Mutating a nanobody against a CMP/dCMP-type deaminase

Our target was the CMP/dCMP-type deaminase domain-containing protein from the Parcubacteria group: MESLIQAAKHTLEKHYDKSRHTVAAAIRTKSGQVFTSVTLKAQKIDICSEWSAFVQAVMSGEEIEMGVAVHRDQEGAFDIYPPCGLCRELYITYAPEANIVINDTTAVPAKELLPYAWKRKI

The starting nanobody, numbered sequentially and not by an antibody scheme, was: EVKLVESGGGLVQPGGSLRLSCAASGSTSSIVVLGWYRQTPGKQRDLVADIWSDGNIFYGDSVKGRFTISRDNTKNTVYLQMNSLKPEDTAVYYCYGFDDDIRTYWGQGTQVTVSS

In silico complex, binder last:
Amino acid sequence: MESLIQAAKHTLEKHYDKSRHTVAAAIRTKSGQVFTSVTLKAQKIDICSEWSAFVQAVMSGEEIEMGVAVHRDQEGAFDIYPPCGLCRELYITYAPEANIVINDTTAVPAKELLPYAWKRKI
Amino acid sequence: EVKLVESGGGLVQPGGSLRLSCAASGSTSSIVVLGWYRQTPGKQRDLVADIWSDGNIFYGDSVKGRFTISRDNTKNTVYLQMNSLKPEDTAVYYCYGFDDDIRTYWGQGTQVTVSS
């Protein structure tokens, strides 16, 4: 857990921009491979940091084991961000058993973060 | 390109010790993490320990207090001192590294077997 948080912090320190890149995510697969990304803030749309890292992990063909997102303020302080509702839907669809870091001490299975989720019918 | 080469694996009795080495070569100036994962058959790889270029060290819960990671910057080599070994420590130990973009590099692995 702590090493994955550090990977997200490292990515955010490298790419930080107070207007465009304030959150980074790290996603680890069961083989130990790590994918990272930052938020993109555009005029009418924001891309969550989890989305690019999530797509990379899915395309690797490996199962997601853990995910985390960290925010950095202008003074350099880091906070753990729980996933937003859209990211929770991605996690429960592709990796319901993955452990999602929700604060500095706690990770929970993704399936617990979106109970009674809407599901597509065949 | 980064190459990682492990050494020091082998057979040891319960309660014994081993020291693993991982030497990094190639384009090593971009490497920000060196460390160890281990894998038992049919299971996922587990983090054993890593050491970051800023000096941060992280251990897996099952090895805290028994294993020590250290680094020799003059040789681009990381060491894992494994003490108080148990049968459940039996695994293939992989050296791994991250570069500055968190791209992952793996060694070929070295077998550690703890049995009487």

Every structure and binding outcome here came from computation, and none was measured.

Variant 1. We began with threonine in place of the nanobody's Tyr96, a CDR3 residue that only grazed the target's Ser3. Predicted binding was about the same, so the starting design remained the template, the best design so far. Thr96 made no lasting contact with the target, and the lost ring had apparently contributed little.

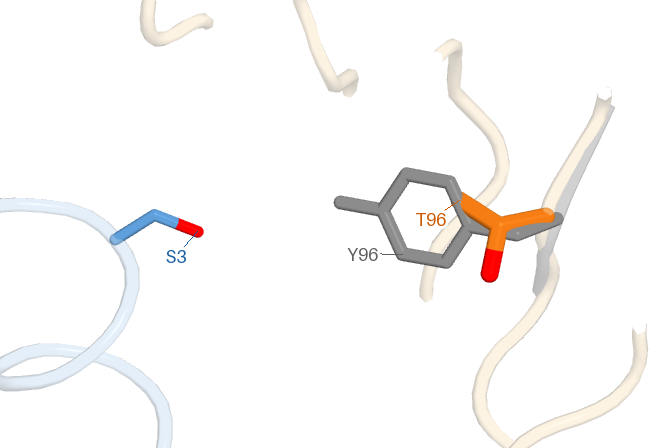
Threonine (orange) in place of the nanobody's Tyr96 (gray), with the target's Ser3 in blue. Dashes in these pictures mark polar contacts in a single prediction; a bond that most other predictions lack is treated as absent in the text.

Variant 2. Next came threonine in place of Val32 in CDR1, which rested against the target's His10. Predicted affinity fell sharply, and the mutation was dropped. No reliable binding pose emerged. Threonine is nearly valine's shape but trades a methyl for a hydroxyl, which suggests that this spot needs a nonpolar surface.

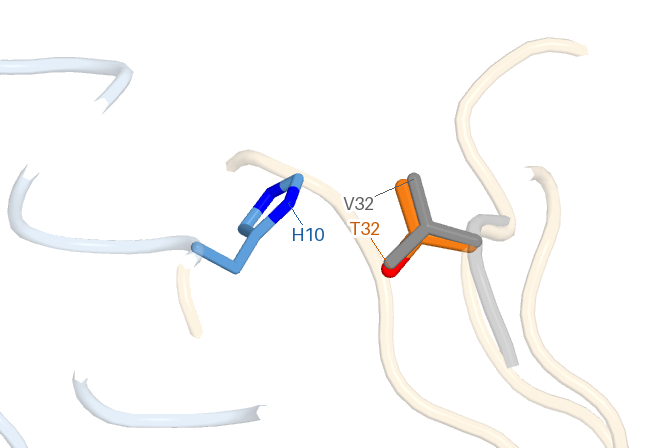
Threonine in place of Val32, overlaid on the template's pose, with the target's His10.

Variant 3. One residue along, alanine went in place of Val33, which had no stable contact with the target. The modelled interaction got stronger, and this variant became the template. Ala33 did not engage the target either, so its contacts don't explain the gain. A smaller side chain may have let the neighbouring loops settle differently.

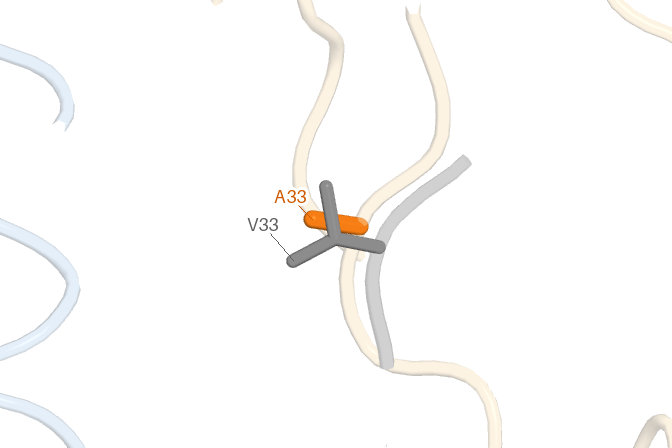
Alanine in place of Val33, with no target residue near enough to draw.

Variant 4. With Ala33 carried forward, phenylalanine went in place of Trp52 in CDR2, whose rings lay against Gln6, Ala7 and His10 on a target helix. Predicted binding was much weaker, and tryptophan stayed. The nanobody could no longer be placed with confidence. Being aromatic was evidently not enough, perhaps because a single ring covers too little of the helix.

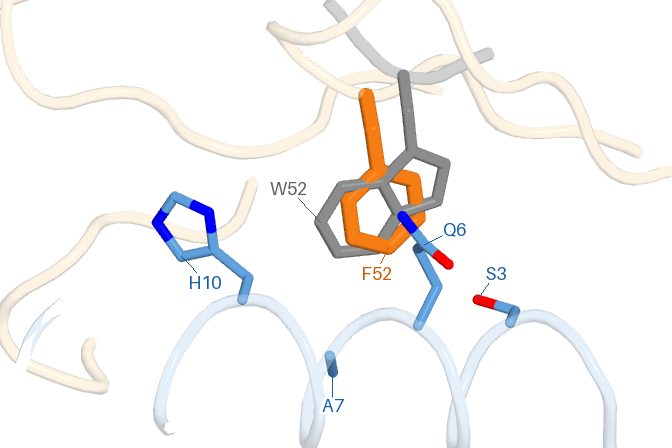
Phenylalanine in place of Trp52, with the target's Ser3, Gln6, Ala7 and His10.

Variant 5. Back in CDR3, we had arginine in place of Thr104, which lightly brushed Gly32, Gln33 and Val34 on a target strand. The result was a large fall in predicted affinity, and the template stood. There was no dependable pose to inspect, but a long, charged side chain may not fit so near the strand.

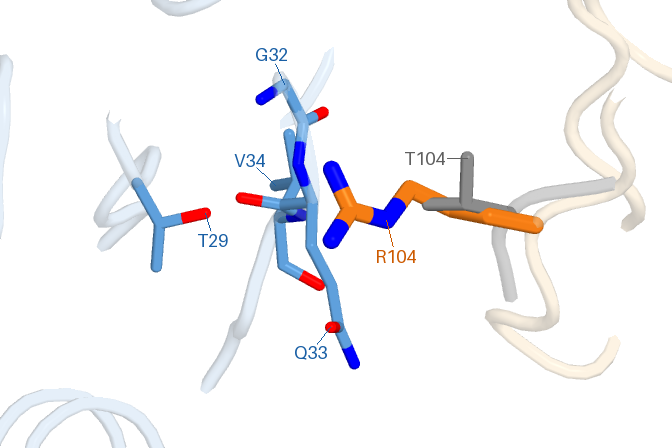
Arginine in place of Thr104, overlaid on the template's pose, with the target's Thr29, Gly32, Gln33 and Val34.

Variant 6. Isoleucine went in place of Phe58, a CDR2 residue lying against the target's Glu2, Ser3 and Gln6. Predicted binding was weaker, so phenylalanine was retained. Ile58 touched the same residues. Elsewhere, the nanobody's Tyr37 left the target's Gly32 and hydrogen-bonded to its Arg28, while the nanobody's Tyr96 gained a hydrogen bond to the target's Ser3. Those bonds apparently could not make up for the fit of a flat ring against the helix.

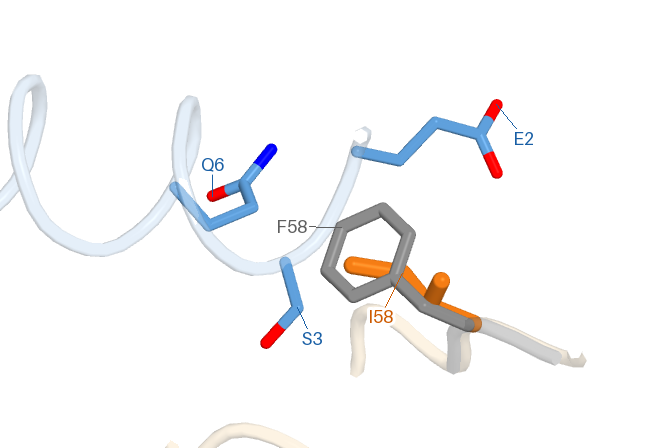
Isoleucine in place of Phe58, with the target's Glu2, Ser3 and Gln6.

Variant 7. This variant had histidine in place of Thr104, the residue skimming the target's Gly32, Gln33 and Val34. The modelled interaction got far weaker, and the mutation was set aside. No convincing complex formed. Histidine is shorter than arginine and mostly neutral, so bulk seems a likelier shared problem than charge.

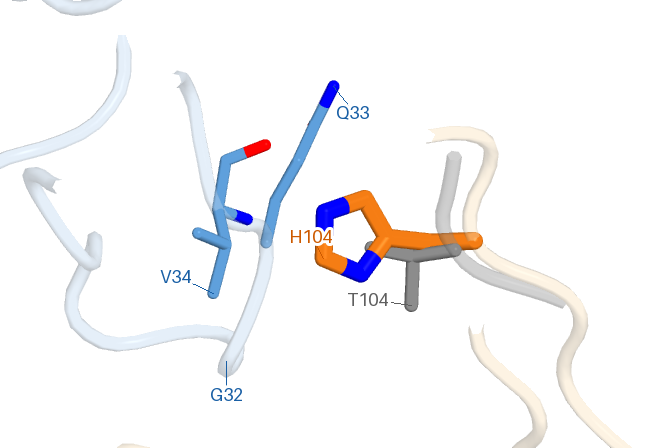
Histidine in place of Thr104, overlaid on the template's pose, with the target's Gly32, Gln33 and Val34.

Variant 8. In CDR2, tyrosine went in place of Asp54, which hydrogen-bonded to the target's Gln6. Predicted affinity hardly moved, and the template was kept. Tyr54 made only glancing contact with the target's Gln6 and His10, so the lost hydrogen bond was probably worth little.

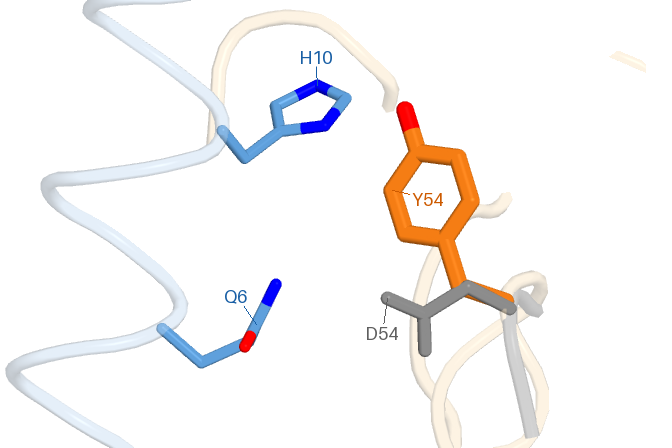
Tyrosine in place of Asp54, with the target's Gln6 and His10.

Variant 9. Then came tyrosine in place of Ile102, a CDR3 residue nestled between the target's helix, at Ala7 and His10, and its strand, at Val34 and Thr36. Predicted binding was far weaker, and isoleucine stayed. The pose became uncertain. A long ring with a polar tip may be a poor match for the space between helix and strand.

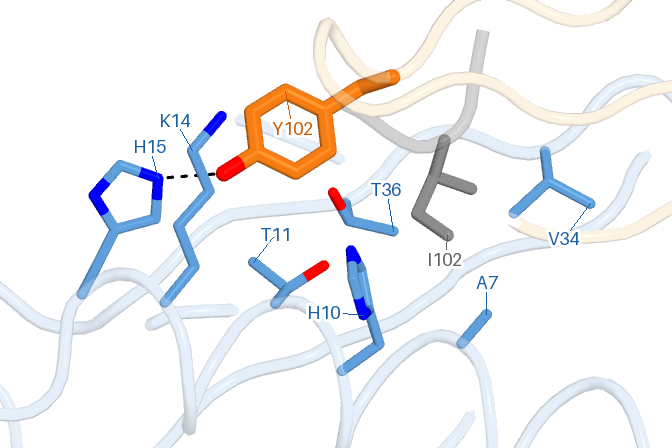
Tyrosine in place of Ile102, with target residues including Ala7, His10, Val34 and Thr36.

Variant 10. Glutamine went in place of Asp50, the CDR2 residue hydrogen-bonded to the target's Ser3. The modelled interaction was essentially unchanged, and the mutation was not adopted. Gln50 also bonded to that serine, suggesting that a polar partner suffices here without a negative charge.

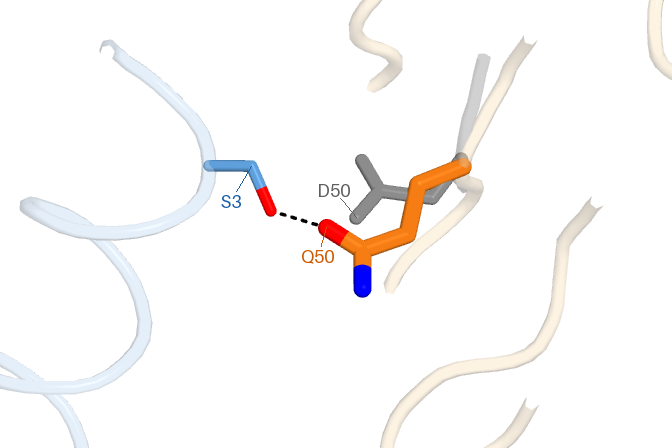
Glutamine in place of Asp50, with the target's Ser3.

Variant 11. We next had methionine in place of Asp54, the hydrogen-bond partner of the target's Gln6. Predicted affinity stayed about level, leaving the template as it was. Met54 found no persistent contact. As with tyrosine, losing the bond cost little, perhaps because water can readily satisfy an exposed glutamine.

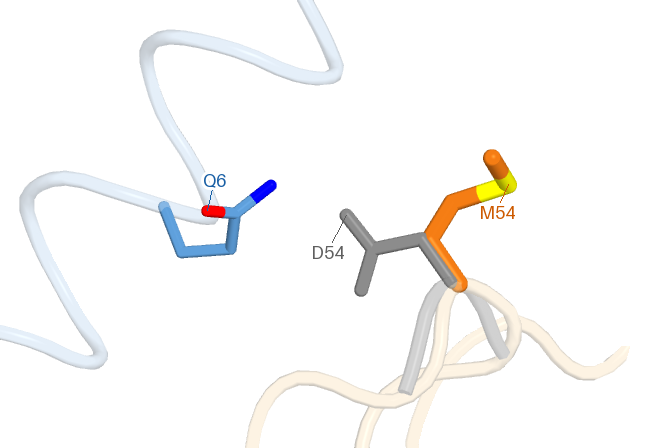
Methionine in place of Asp54, with the target's Gln6.

Variant 12. In CDR3, proline went in place of Asp101, which formed a salt bridge with the target's Lys14. Predicted affinity fell steeply, and aspartate was kept. No trustworthy pose was found. Proline both removes the charge and constrains the backbone, so the cause could be the lost salt bridge, a distorted loop, or both.

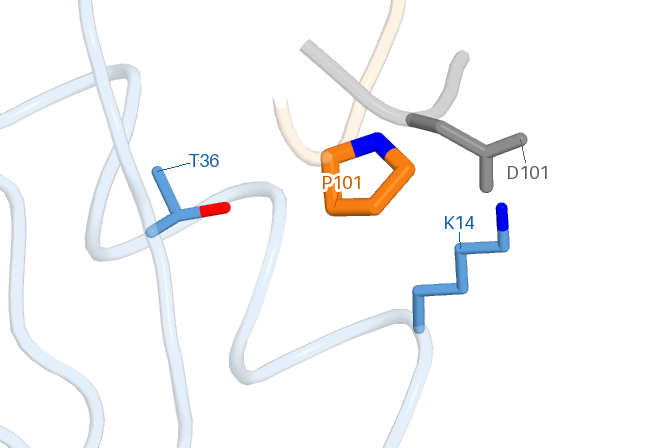
Proline in place of Asp101, with the target's Lys14 and Thr36.

Variant 13. Here we had arginine in place of Trp52, which covered the target's Gln6, Ala7 and His10. The modelled interaction became much weaker, and the template stood. The nanobody had no well-defined position on the target. Arginine is large but flexible and charged, and like phenylalanine it presumably could not supply tryptophan's broad, rigid face.

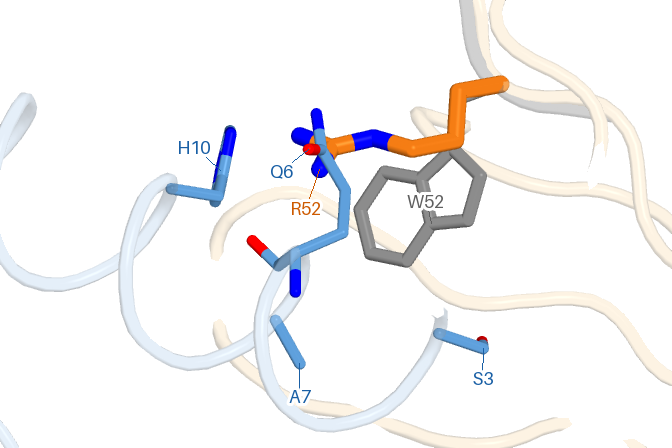
Arginine in place of Trp52, overlaid on the template's pose, with the target's Ser3, Gln6, Ala7 and His10.

Variant 14. Methionine went in place of Phe58, the ring leaning on the target's Glu2, Ser3 and Gln6. This brought a large fall in predicted affinity, and the variant was discarded. Unlike isoleucine, methionine gave no credible pose. Both are hydrophobic, so shape probably matters here, with a flexible chain the poorer substitute for a ring.

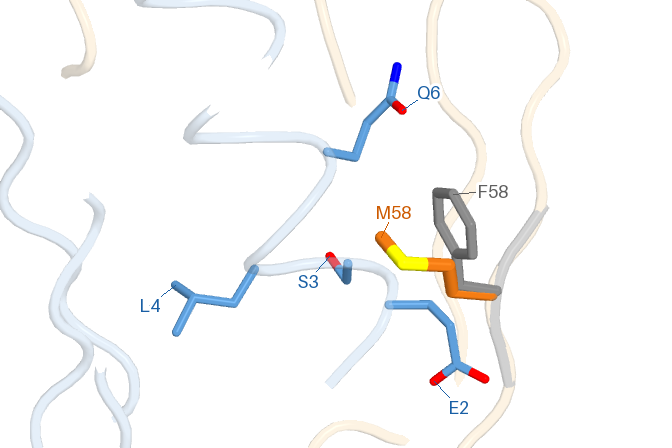
Methionine in place of Phe58, overlaid on the template's pose, with the target's Glu2, Ser3, Leu4 and Gln6.

Variant 15. Next was threonine in place of Ile102, which touched the target's Ala7, His10, Val34 and Thr36. Predicted binding was much weaker, and the template was unchanged. Of those partners, Thr102 kept only Thr36. The nanobody's Asp100 also lost its backbone hydrogen bond to the target's His10 and its salt bridge with Lys14, though it gained a backbone hydrogen bond to that lysine. The smaller, more polar residue probably underfilled the site and let the loop shift.

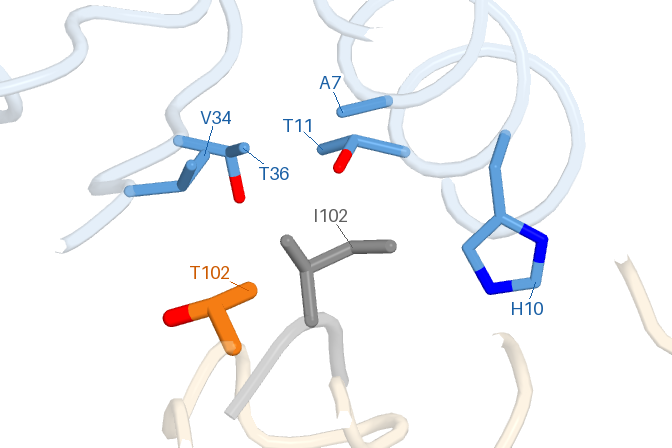
Threonine in place of Ile102, with the target's Ala7, His10, Thr11, Val34 and Thr36.

Variant 16. Phenylalanine then went in place of Ile102, amid the same Ala7, His10, Val34 and Thr36 of the target. The modelled interaction weakened greatly, so isoleucine again stayed. No reliable arrangement of the two proteins emerged. With both rings and threonine faring poorly, the site seems to select for size and shape as well as nonpolar character.

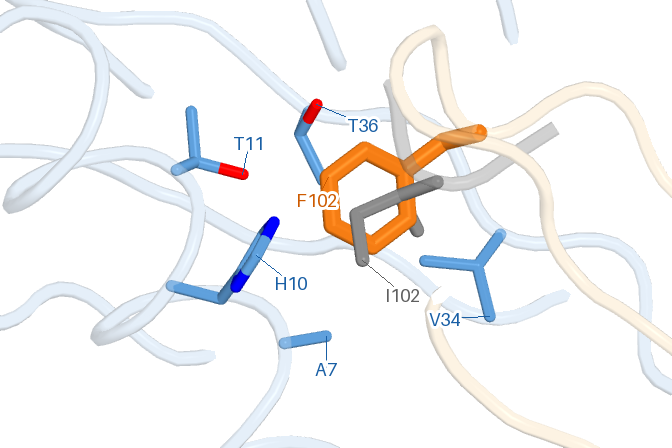
Phenylalanine in place of Ile102, with the target's Ala7, His10, Thr11, Val34 and Thr36.

Variant 17. Threonine in place of Tyr96 came up again, now alongside Ala33, with the tyrosine still only grazing the target's Ser3. Predicted affinity rose, and this variant became the template. Thr96 had no lasting target contact, but the nanobody's Thr104 gained a hydrogen bond to the backbone of the target's Val34. Removing the ring may have let CDR3 settle against the strand. The same mutation had been neutral alongside Val33, so its benefit appeared to depend on Ala33.

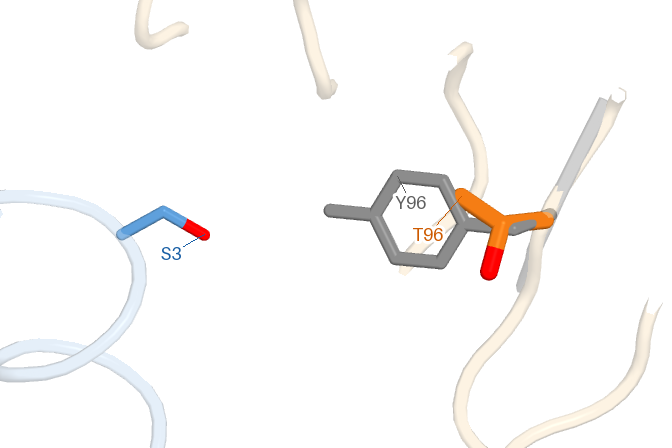
Threonine in place of Tyr96, with the target's Ser3.

The best design overall therefore carried alanine in place of Val33 and threonine in place of Tyr96: EVKLVESGGGLVQPGGSLRLSCAASGSTSSIVALGWYRQTPGKQRDLVADIWSDGNIFYGDSVKGRFTISRDNTKNTVYLQMNSLKPEDTAVYYCTGFDDDIRTYWGQGTQVTVSS

Its predicted binding was far stronger than that of the starting design, although the interface was modelled with only moderate confidence.

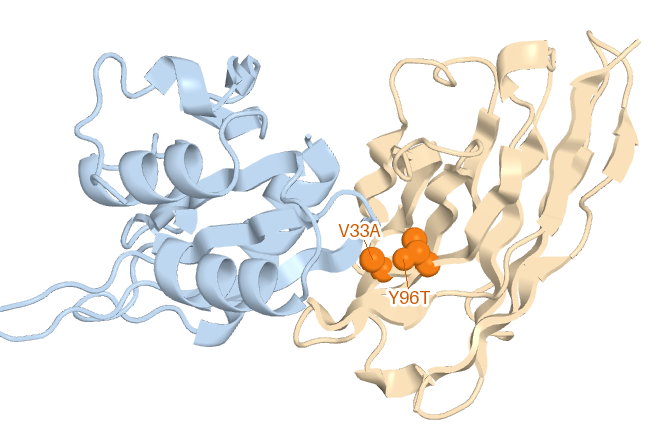
The whole final complex, with the target pale blue, the nanobody pale orange, and the changed side chains, Ala33 and Thr96, as orange spheres.

So what did this target want from a binder? Along its helix, the predictions favored nonpolar side chains of particular shapes: the nanobody's Trp52 across the target's Gln6, Ala7 and His10, its flat Phe58 by the target's Glu2, Ser3 and Gln6, and its small Val32 against the target's His10. Between helix and strand, they favored the branched, medium-sized Ile102 of CDR3.

Around that core, the favored design paired its Asp100 and Asp101 with the target's Lys14 and used the compact Thr104 to bond to the strand's backbone. Its Phe98 and its framework residues Tyr37, Gln44, Arg45 and Trp106 met the target's strands and adjoining loop, though their importance went untested. There was more freedom at nanobody position 50, where glutamine served as well as aspartate, and at position 54, where the hydrogen bond seemed dispensable.

The predictions argued against polarity at nanobody position 32, a smaller ring or a charged chain at 52, loss of the ring at 58, proline at 101, aromatic or small polar residues at 102, and bulk at 104. They favored leaving those contacts intact and combining smaller side chains at 33 and 96, neither of which held the target directly.